Minibinder substitutions against a Chloroflexota histidine phosphatase family protein

The target was a histidine phosphatase family protein from a Chloroflexota bacterium.

Target sequence: MKTLVIVRHAKSSWENPGLSDHQRPLSKRGLKDAPLMGARLAESGPPVDRVISSSATRALTTAELVTHEMGLPWDEIQIEDALYHATEEDMIDLINEQDDYLDGLMLFGHNPGMTYLVNDLSDLDLDNLPTSGVAVLQFDVNSWSEIGDGIALAAEIDYPKKDR

Starting binder sequence: MSPYLGYDTAEDALRAFAEILAEGGDDAEARAALRELGRALYRRYVASGGDDPEVRAELFELFERLDEIDEDAQ

Here is the predicted structure of the unmutated complex.
């Protein structure tokens, strides 16, 4: 059983036009939503053995806020430039390279790639994964190299405004 | 149908998008049309091997701007 947690970064700010896209920060709403979703993930408790984030400021900040709420080692987040503006195929390639002793993997990245990744790996058929949106996918496989050969056995989505 | 809404290249279409959004993206019908063109450009970009980092950056920024404008309107 392998568990994949897919997280789109929280809402970003357009108030700083002098910053590059890579440096663009979270909005005030994003700074509120990221720890909220972290708390929900802490409550549901999916297995997470490695956290990998896009190098973009908005993704890494989201990852830091979420992992803090989950009690995960925030200073062990693996930063991968390959997740910055990654397509679904780029992300499947990264997932296929992960060590098989890992049971759970959590990725922080960007749309549209994140929406298409969830739809390629599950039957959720999302129109759009919203900012701070989380998909938790479970696969009946023994190796990360098998991700993408079929779809998840179970898939769930959560996001800030979803009623609980 | 035209893969680029009558433009010759993905770069030309993306440039036109940036201009439309810079002039105000408050027309929901226009944003829906831009999203559909963006989906078509994404499919072609991936099918071509996805090897132009400038096109990739502009394409991803388009979706992010459209998504965040739509989220603010709700």
């Amino acid at each position: 059983m392998k568990t994949l947690v897919i997280v789109r970064h929280a809402k970003s700010s357009w108030e700083n036009p002098g910053l590059s896209d890579h440096q663009r920060p979270l909005s005030k709403r994003g700074l509120k939503d990221a720890p909220l979703m972290g708390a929900r993930l802490a409550e549901s408790g999916p297995p997470v053995d490695r956290v990998i984030s896009s190098s973009a400021t908005r993704a890494l900040t989201t990852a830091e806020l979420v992992t803090h709420e989950m009690g995960l080692p925030w200073d062990e987040i693996q930063i991968e430039d390959a997740l910055y503006h990654a397509t679904e195929e780029d992300m499947i390639d990264l997932i296929n390279e992960q060590d098989d002793y890992l049971d759970g993997l959590m990725l922080f990245g960007h749309n549209p790639g994140m929406t298409y990744l969830v739809n390629d790996l599950s039957d959720l058929d999302l129109d759009n994964l919203p900012t701070s949106g989380v998909a938790v996918l479970q696969f009946d496989v023994n190796s990360w190299s098998e991700i993408g050969d079929g779809i998840a056995l179970a898939a769930e989505i959560d996001y800030p405004k979803k009623d609980r | 149908m035209s893969p680029y809404l009558g433009y010759d290249t993905a770069e030309d279409a993306l440039r036109a998008f940036a201009e439309i959004l810079a002039e105000g993206g408050d027309d929901a019908e226009a944003r829906a049309a831009l999203r559909e063109l963006g989906r078509a450009l994404y499919r072609r970009y991936v099918a071509s091997g996805g090897d132009d980092p400038e096109v990739r950056a502009e394409l991803f920024e388009l979706f992010e701007r459209l998504d965040e404008i739509d989220e603010d309107a709700q």

Every structure and binding outcome described here was predicted by computation, not measured.

Mutant 1. Introducing D67E in binder helix 3 gave looser predicted binding than the starting design, which served as the first reference. D67 had rested against target R8 and formed a salt bridge with it, whereas the mutant could not be placed reliably on the target. Glutamate keeps the charge but adds a methylene group, so the extra reach probably fitted this site poorly. D67 was retained.

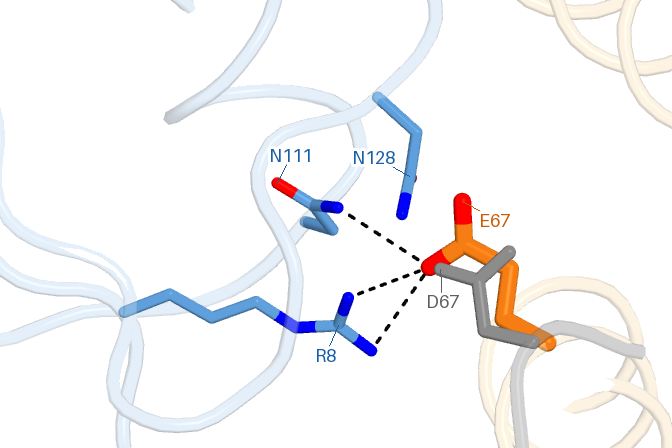
D67E near target R8, N111 and N128, with the old side chain in gray, the new one in orange and target residues in blue. The close-ups each come from a single predicted structure, whose polar contacts are dashed; the text goes by what most predictions agree on, which may be fewer bonds.

Mutant 2. Here F63M, in helix 3, raised predicted binding. Both side chains lay against target P112. Elsewhere, binder E68 gained a salt bridge to target K11 and contact with T131, and binder E71 gained a salt bridge to target R8. Binder E64 lost its hydrogen bond to target S12, and binder D67 fitted less snugly against R8. Flexible methionine may have let the helix settle better while keeping the site nonpolar. This mutant became the reference.

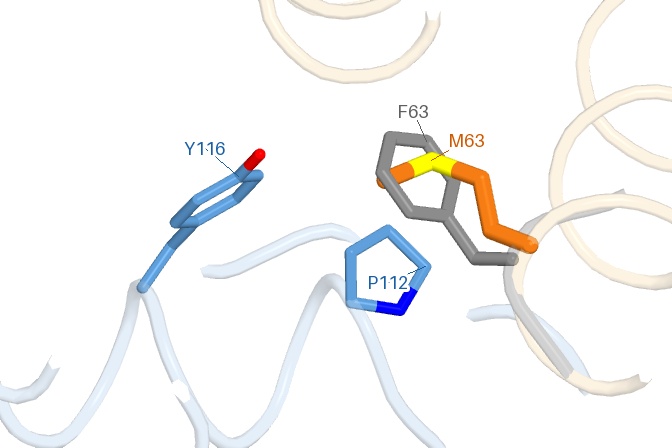
F63M beside target P112 and Y116.

Mutant 3. M63K was evaluated next, and this binder was predicted to bind far more weakly than the reference. M63 had touched target P112, but with lysine no dependable binding arrangement emerged. Both side chains are long and flexible, so the likely problem was a positive charge pressed against a nonpolar proline ring. M63 stayed.

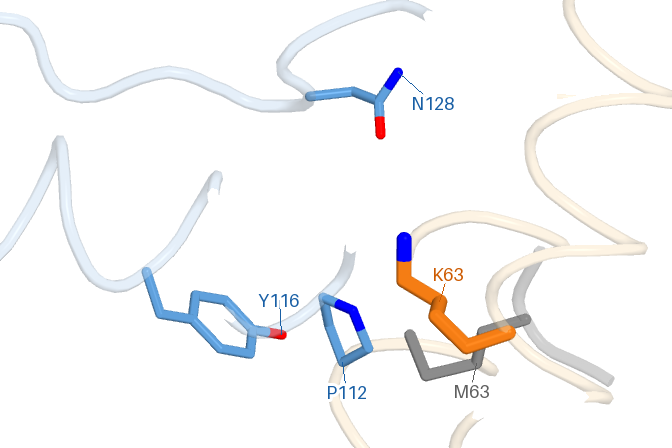
M63K with target P112, Y116 and N128.

Mutant 4. The binder carrying E71L, near the end of helix 3, greatly underperformed the reference in predicted binding. E71 had formed a salt bridge with target R8 and sat against T131, hydrogen bonding to both its backbone and its side chain. Leucine can supply neither the charge nor these hydrogen bonds, which probably explains why the modelled complex became uncertain. E71 was kept.

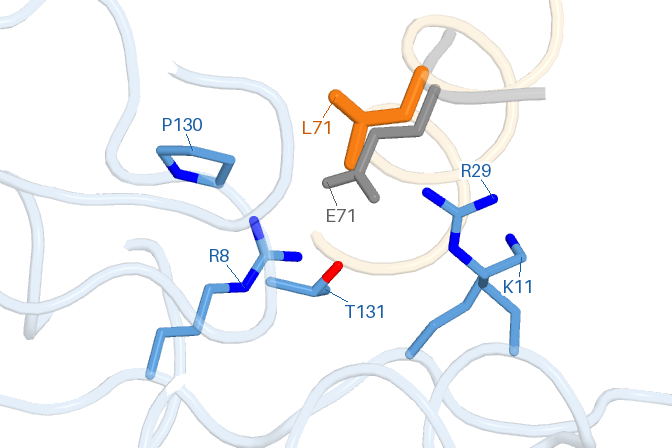
E71L among target R8, K11, R29, P130 and T131.

Mutant 5. The E68D substitution in helix 3 enhanced predicted affinity. E68 had hydrogen bonded to target S12 and W14 and touched S12 and T131. D68 gave up those interactions but kept the salt bridge and backbone hydrogen bond to target K11, and it lay against W14. Meanwhile, binder E64 regained its hydrogen bond to target S12 and came into contact with W14. The shorter acid may have left E64 more room along this target loop. E68D joined F63M in the reference.

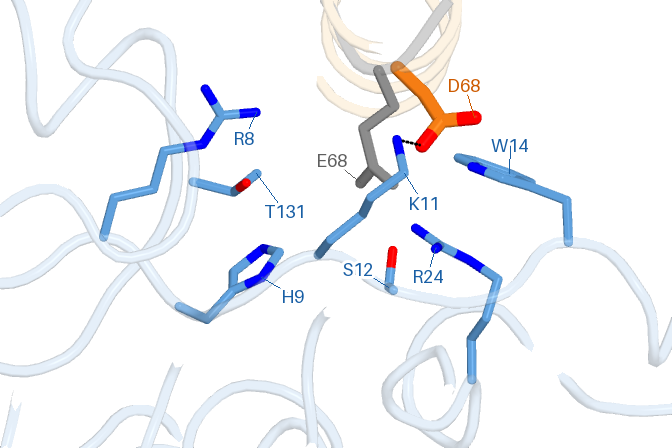
E68D with target residues including K11, S12, W14 and T131.

Mutant 6. When Y42L was introduced in helix 2, predicted binding became much looser. Y42 had covered target T87, E88, P112 and Y116 and hydrogen bonded to E88. The leucine mutant had no trustworthy placement on the target. Losing the broad ring, the hydroxyl or both could have been responsible, since leucine removed them together. Y42 was retained.

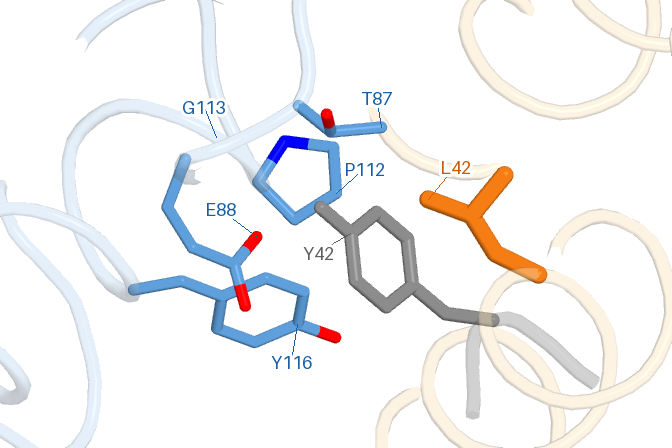
Y42L facing target T87, E88, P112, G113 and Y116.

Mutant 7. Here E71L, now in the background containing D68, sharply lowered predicted binding. In the reference, E71 still paired with target R8 and hydrogen bonded to T131, and the leucine version again yielded no reliable complex. The change at binder position 68 had apparently not relieved the need for these polar contacts. The reference was unchanged.

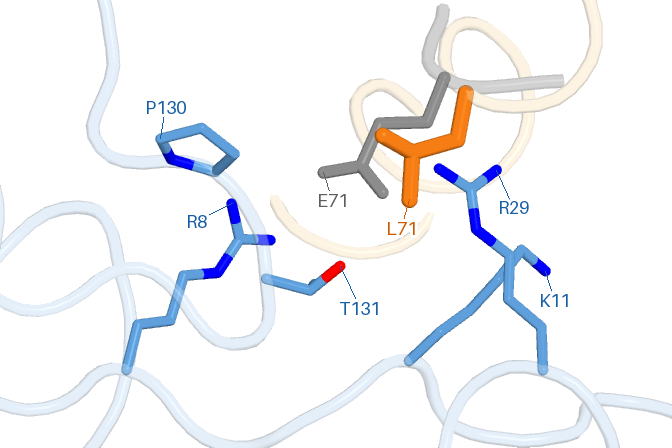
E71L near target R8, K11, R29, P130 and T131.

Mutant 8. F60Y in helix 3 was evaluated, and the binder was predicted to bind about as strongly as the reference. F60 had nestled against target H85, A86, N111 and P112. Y60 stayed against all but A86 and added hydrogen bonds to the backbone of H85 and A86. However, binder E64 lost a hydrogen bond to target H9, and binder D68 lost contact with target W14. The gains and losses may have cancelled, and F60 was kept.

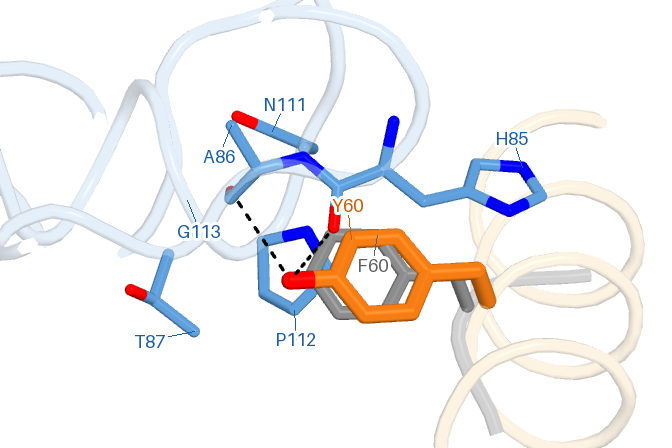
F60Y with target residues including H85, A86, N111 and P112.

Mutant 9. The binder carrying R35Y in helix 2 roughly matched the reference in predicted binding. R35 had only grazed target N128, and Y35 made no lasting contact. Nearby, binder R39 lost its salt bridge and hydrogen bond to target D127 at no evident cost, suggesting that this edge of the interface contributed little. The substitution was not carried forward.

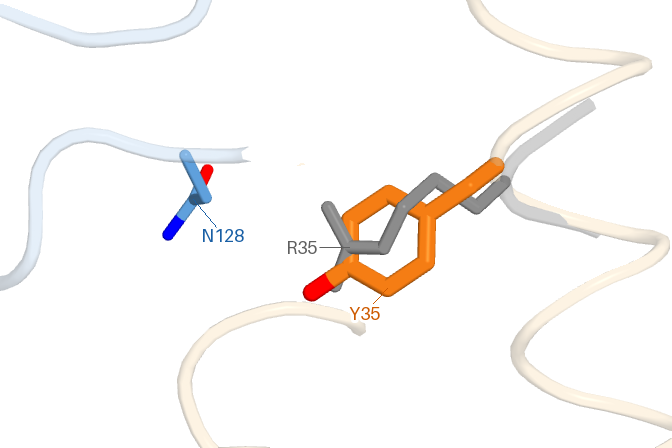
R35Y near target N128.

Mutant 10. The F60M substitution reduced predicted affinity. M60 still reached target H85 and P112, but it lacked the contacts that phenylalanine had made with A86 and N111. A slender side chain probably filled this site less completely than the flat rings of phenylalanine and tyrosine. F60 remained.

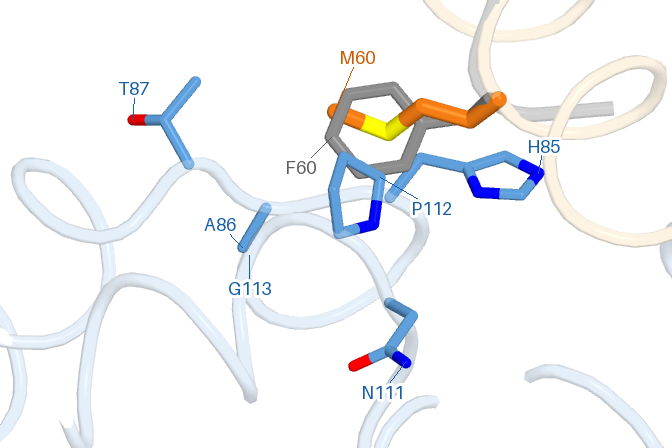
F60M with target residues including H85, A86, N111 and P112.

Mutant 11. Introducing D67A loosened predicted binding. Alanine lost the salt bridge to target R8 and only brushed that residue. Binder R39 also lost its bonds to target D127, and binder R56 no longer lay against target H85, although binder Y42 gained a hydrogen bond to the backbone of target E88. Taken with D67E, this suggested that both the charge and the length of aspartate mattered, and D67 was kept.

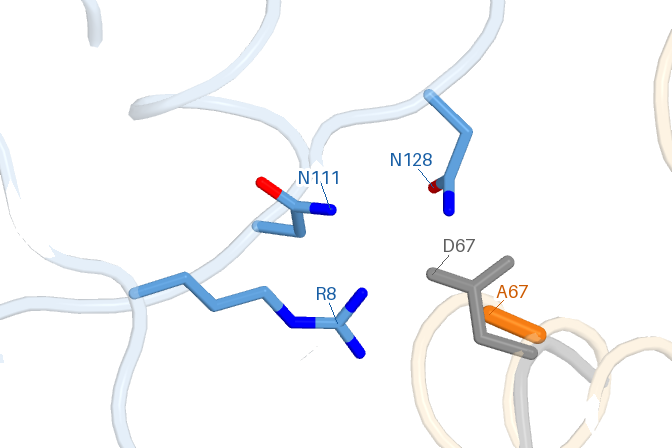
D67A near target R8, N111 and N128.

Mutant 12. Here E71Y greatly lowered predicted binding. In place of the glutamate's bonds to target R8 and T131, Y71 leaned against R29, P130 and K161, with a backbone hydrogen bond to K161. The salt bridge from binder R39 to target D127 disappeared, as did the contacts of binder R56 with target H85 and binder D68 with target W14. The ring's new contacts apparently could not replace the carboxylate's polar interactions, so E71 stayed.

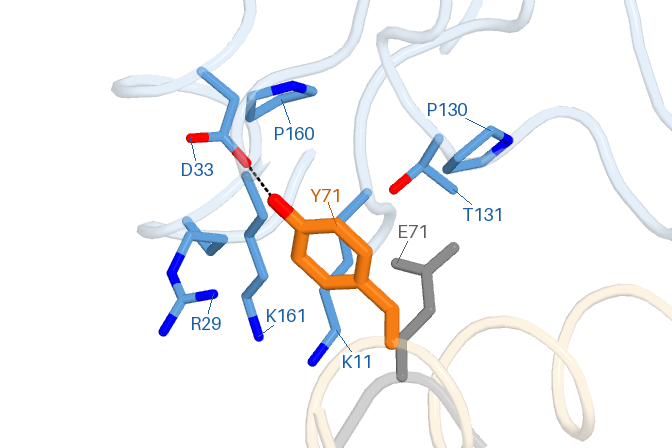
E71Y with target residues including R29, P130, T131 and K161.

Mutant 13. F60I was evaluated, and this binder was predicted to bind far more weakly than the reference. Where F60 had fitted against target H85, A86, N111 and P112, isoleucine left the binder without a well-defined position. It is shorter than methionine and branches next to the backbone, so it was probably an even poorer stand-in for a ring. F60 was retained.

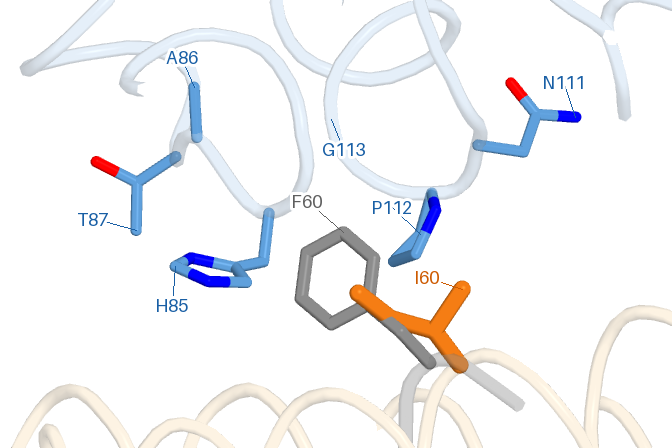
F60I with target residues including H85, A86, N111 and P112.

Mutant 14. The binder carrying L41V in helix 2 outperformed the reference in predicted binding. Neither leucine nor valine made a persistent contact with the target. Binder R43 came to lie against target Y116, while the contact between binder M63 and target P112 faded to a light touch. The smaller side chain may have shifted how the binder's helices sat together, but the contacts did not clearly explain the gain. L41V joined F63M and E68D in the reference.

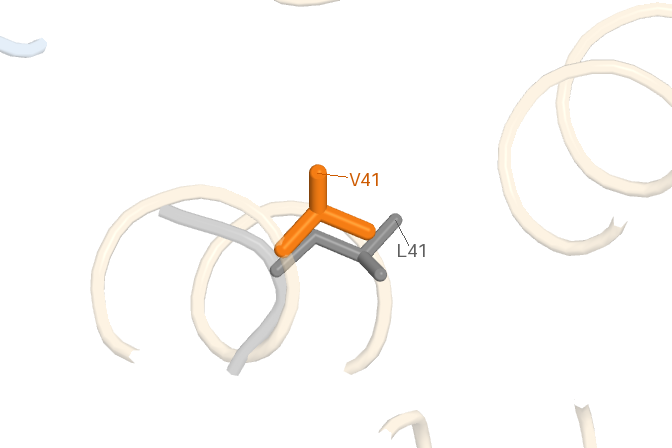
L41V, with no target residue close enough to be drawn.

Mutant 15. The R43K substitution in helix 2 was about neutral for predicted affinity. R43 had formed a salt bridge with target E88 and rested against Y116, and K43 kept only the Y116 contact. That salt bridge therefore seemed dispensable, at least with a long basic side chain still in place. R43 was kept.

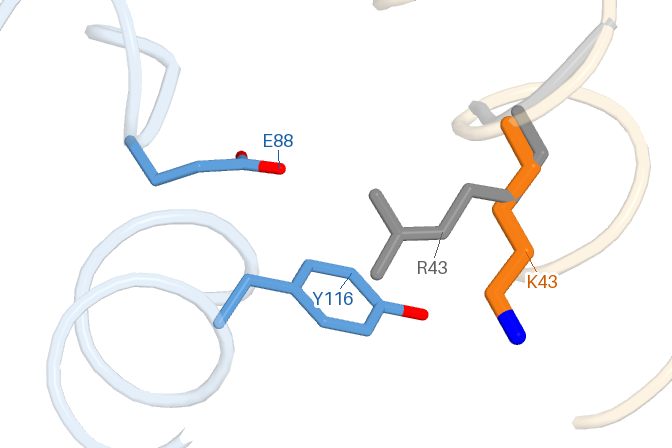
R43K beside target E88 and Y116.

Mutant 16. Introducing M63F, which restored the starting residue, gave looser predicted binding. F63 touched target P112 more fully than M63 had, and binder F60 gained contact with target H110. Binder Y42 no longer lay against target E88, while binder E61 moved away from the like-charged target D21. These mixed changes offered no clear explanation, but the outcome agreed with the earlier preference for methionine, which was retained.

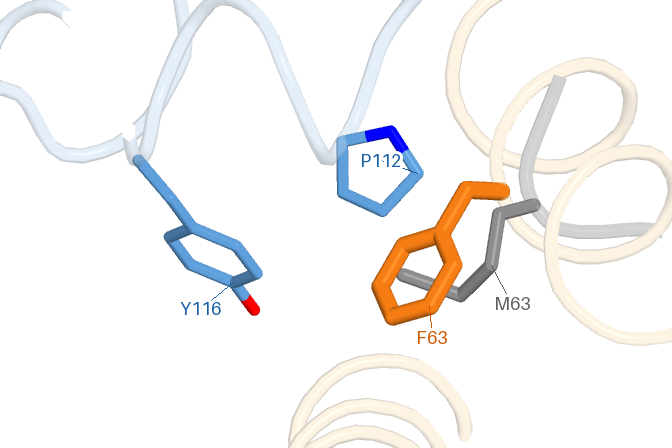
M63F beside target P112 and Y116.

Mutant 17. Here A22R, in helix 1, kept predicted binding about steady. Neither alanine nor arginine engaged the target consistently, so the added charge presumably lay too far from the interface to matter. The substitution was not adopted.

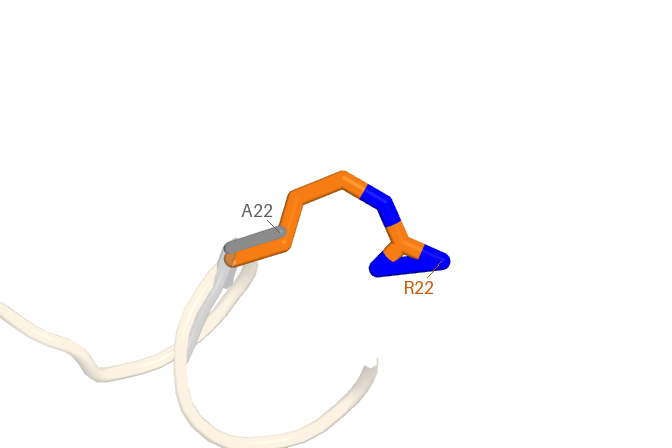
A22R, with no target residue near enough to be drawn.

The best design was mutant 14, carrying L41V+F63M+E68D. It was predicted to bind far better than the starting design, and its interface was modelled with confidence.

Final binder sequence: MSPYLGYDTAEDALRAFAEILAEGGDDAEARAALRELGRAVYRRYVASGGDDPEVRAELFELMERLDDIDEDAQ

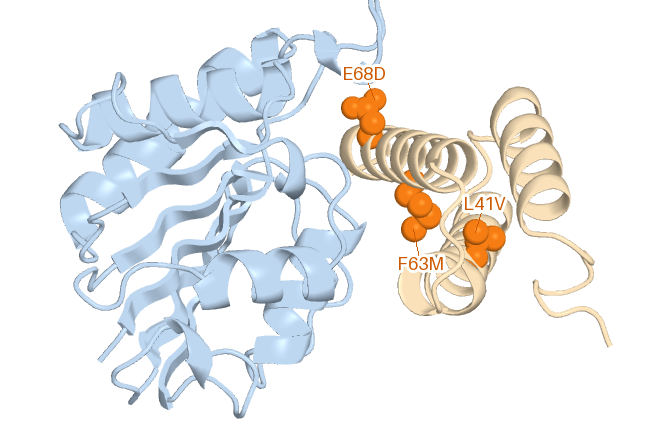
The whole final complex, with the target in pale blue, the binder in pale orange and the side chains that differ from the start as orange spheres.

For this target, the predictions favored aromatic side chains from helices 2 and 3 around target P112. Binder Y42 covered the patch from target T87 and E88 to Y116, and phenylalanine or tyrosine at binder position 60 fitted between target H85 and P112. Methionine was preferred at binder position 63. Valine was preferred to leucine at position 41, apparently through an indirect effect.

Along the rest of helix 3, the predictions favored acids of particular lengths facing the target's basic and polar residues. Binder position 67 called for aspartate against target R8, and position 68 for aspartate against K11. Position 71 called for glutamate, whose hydrogen bonds to target T131 persisted in the final model although its R8 salt bridge did not. That model also paired binder E64 with target R24 and R58, binder D72 with target K11, and binder R56 with target D90, though none of those binder positions was varied.

The changes to avoid, according to the predictions, were aliphatic replacements for the rings at binder positions 42 and 60, lysine at 63, lengthening or removing the acid at 67, and hydrophobic residues at 71. Binder positions 22, 35 and 43 tolerated the substitutions tried without a predicted gain.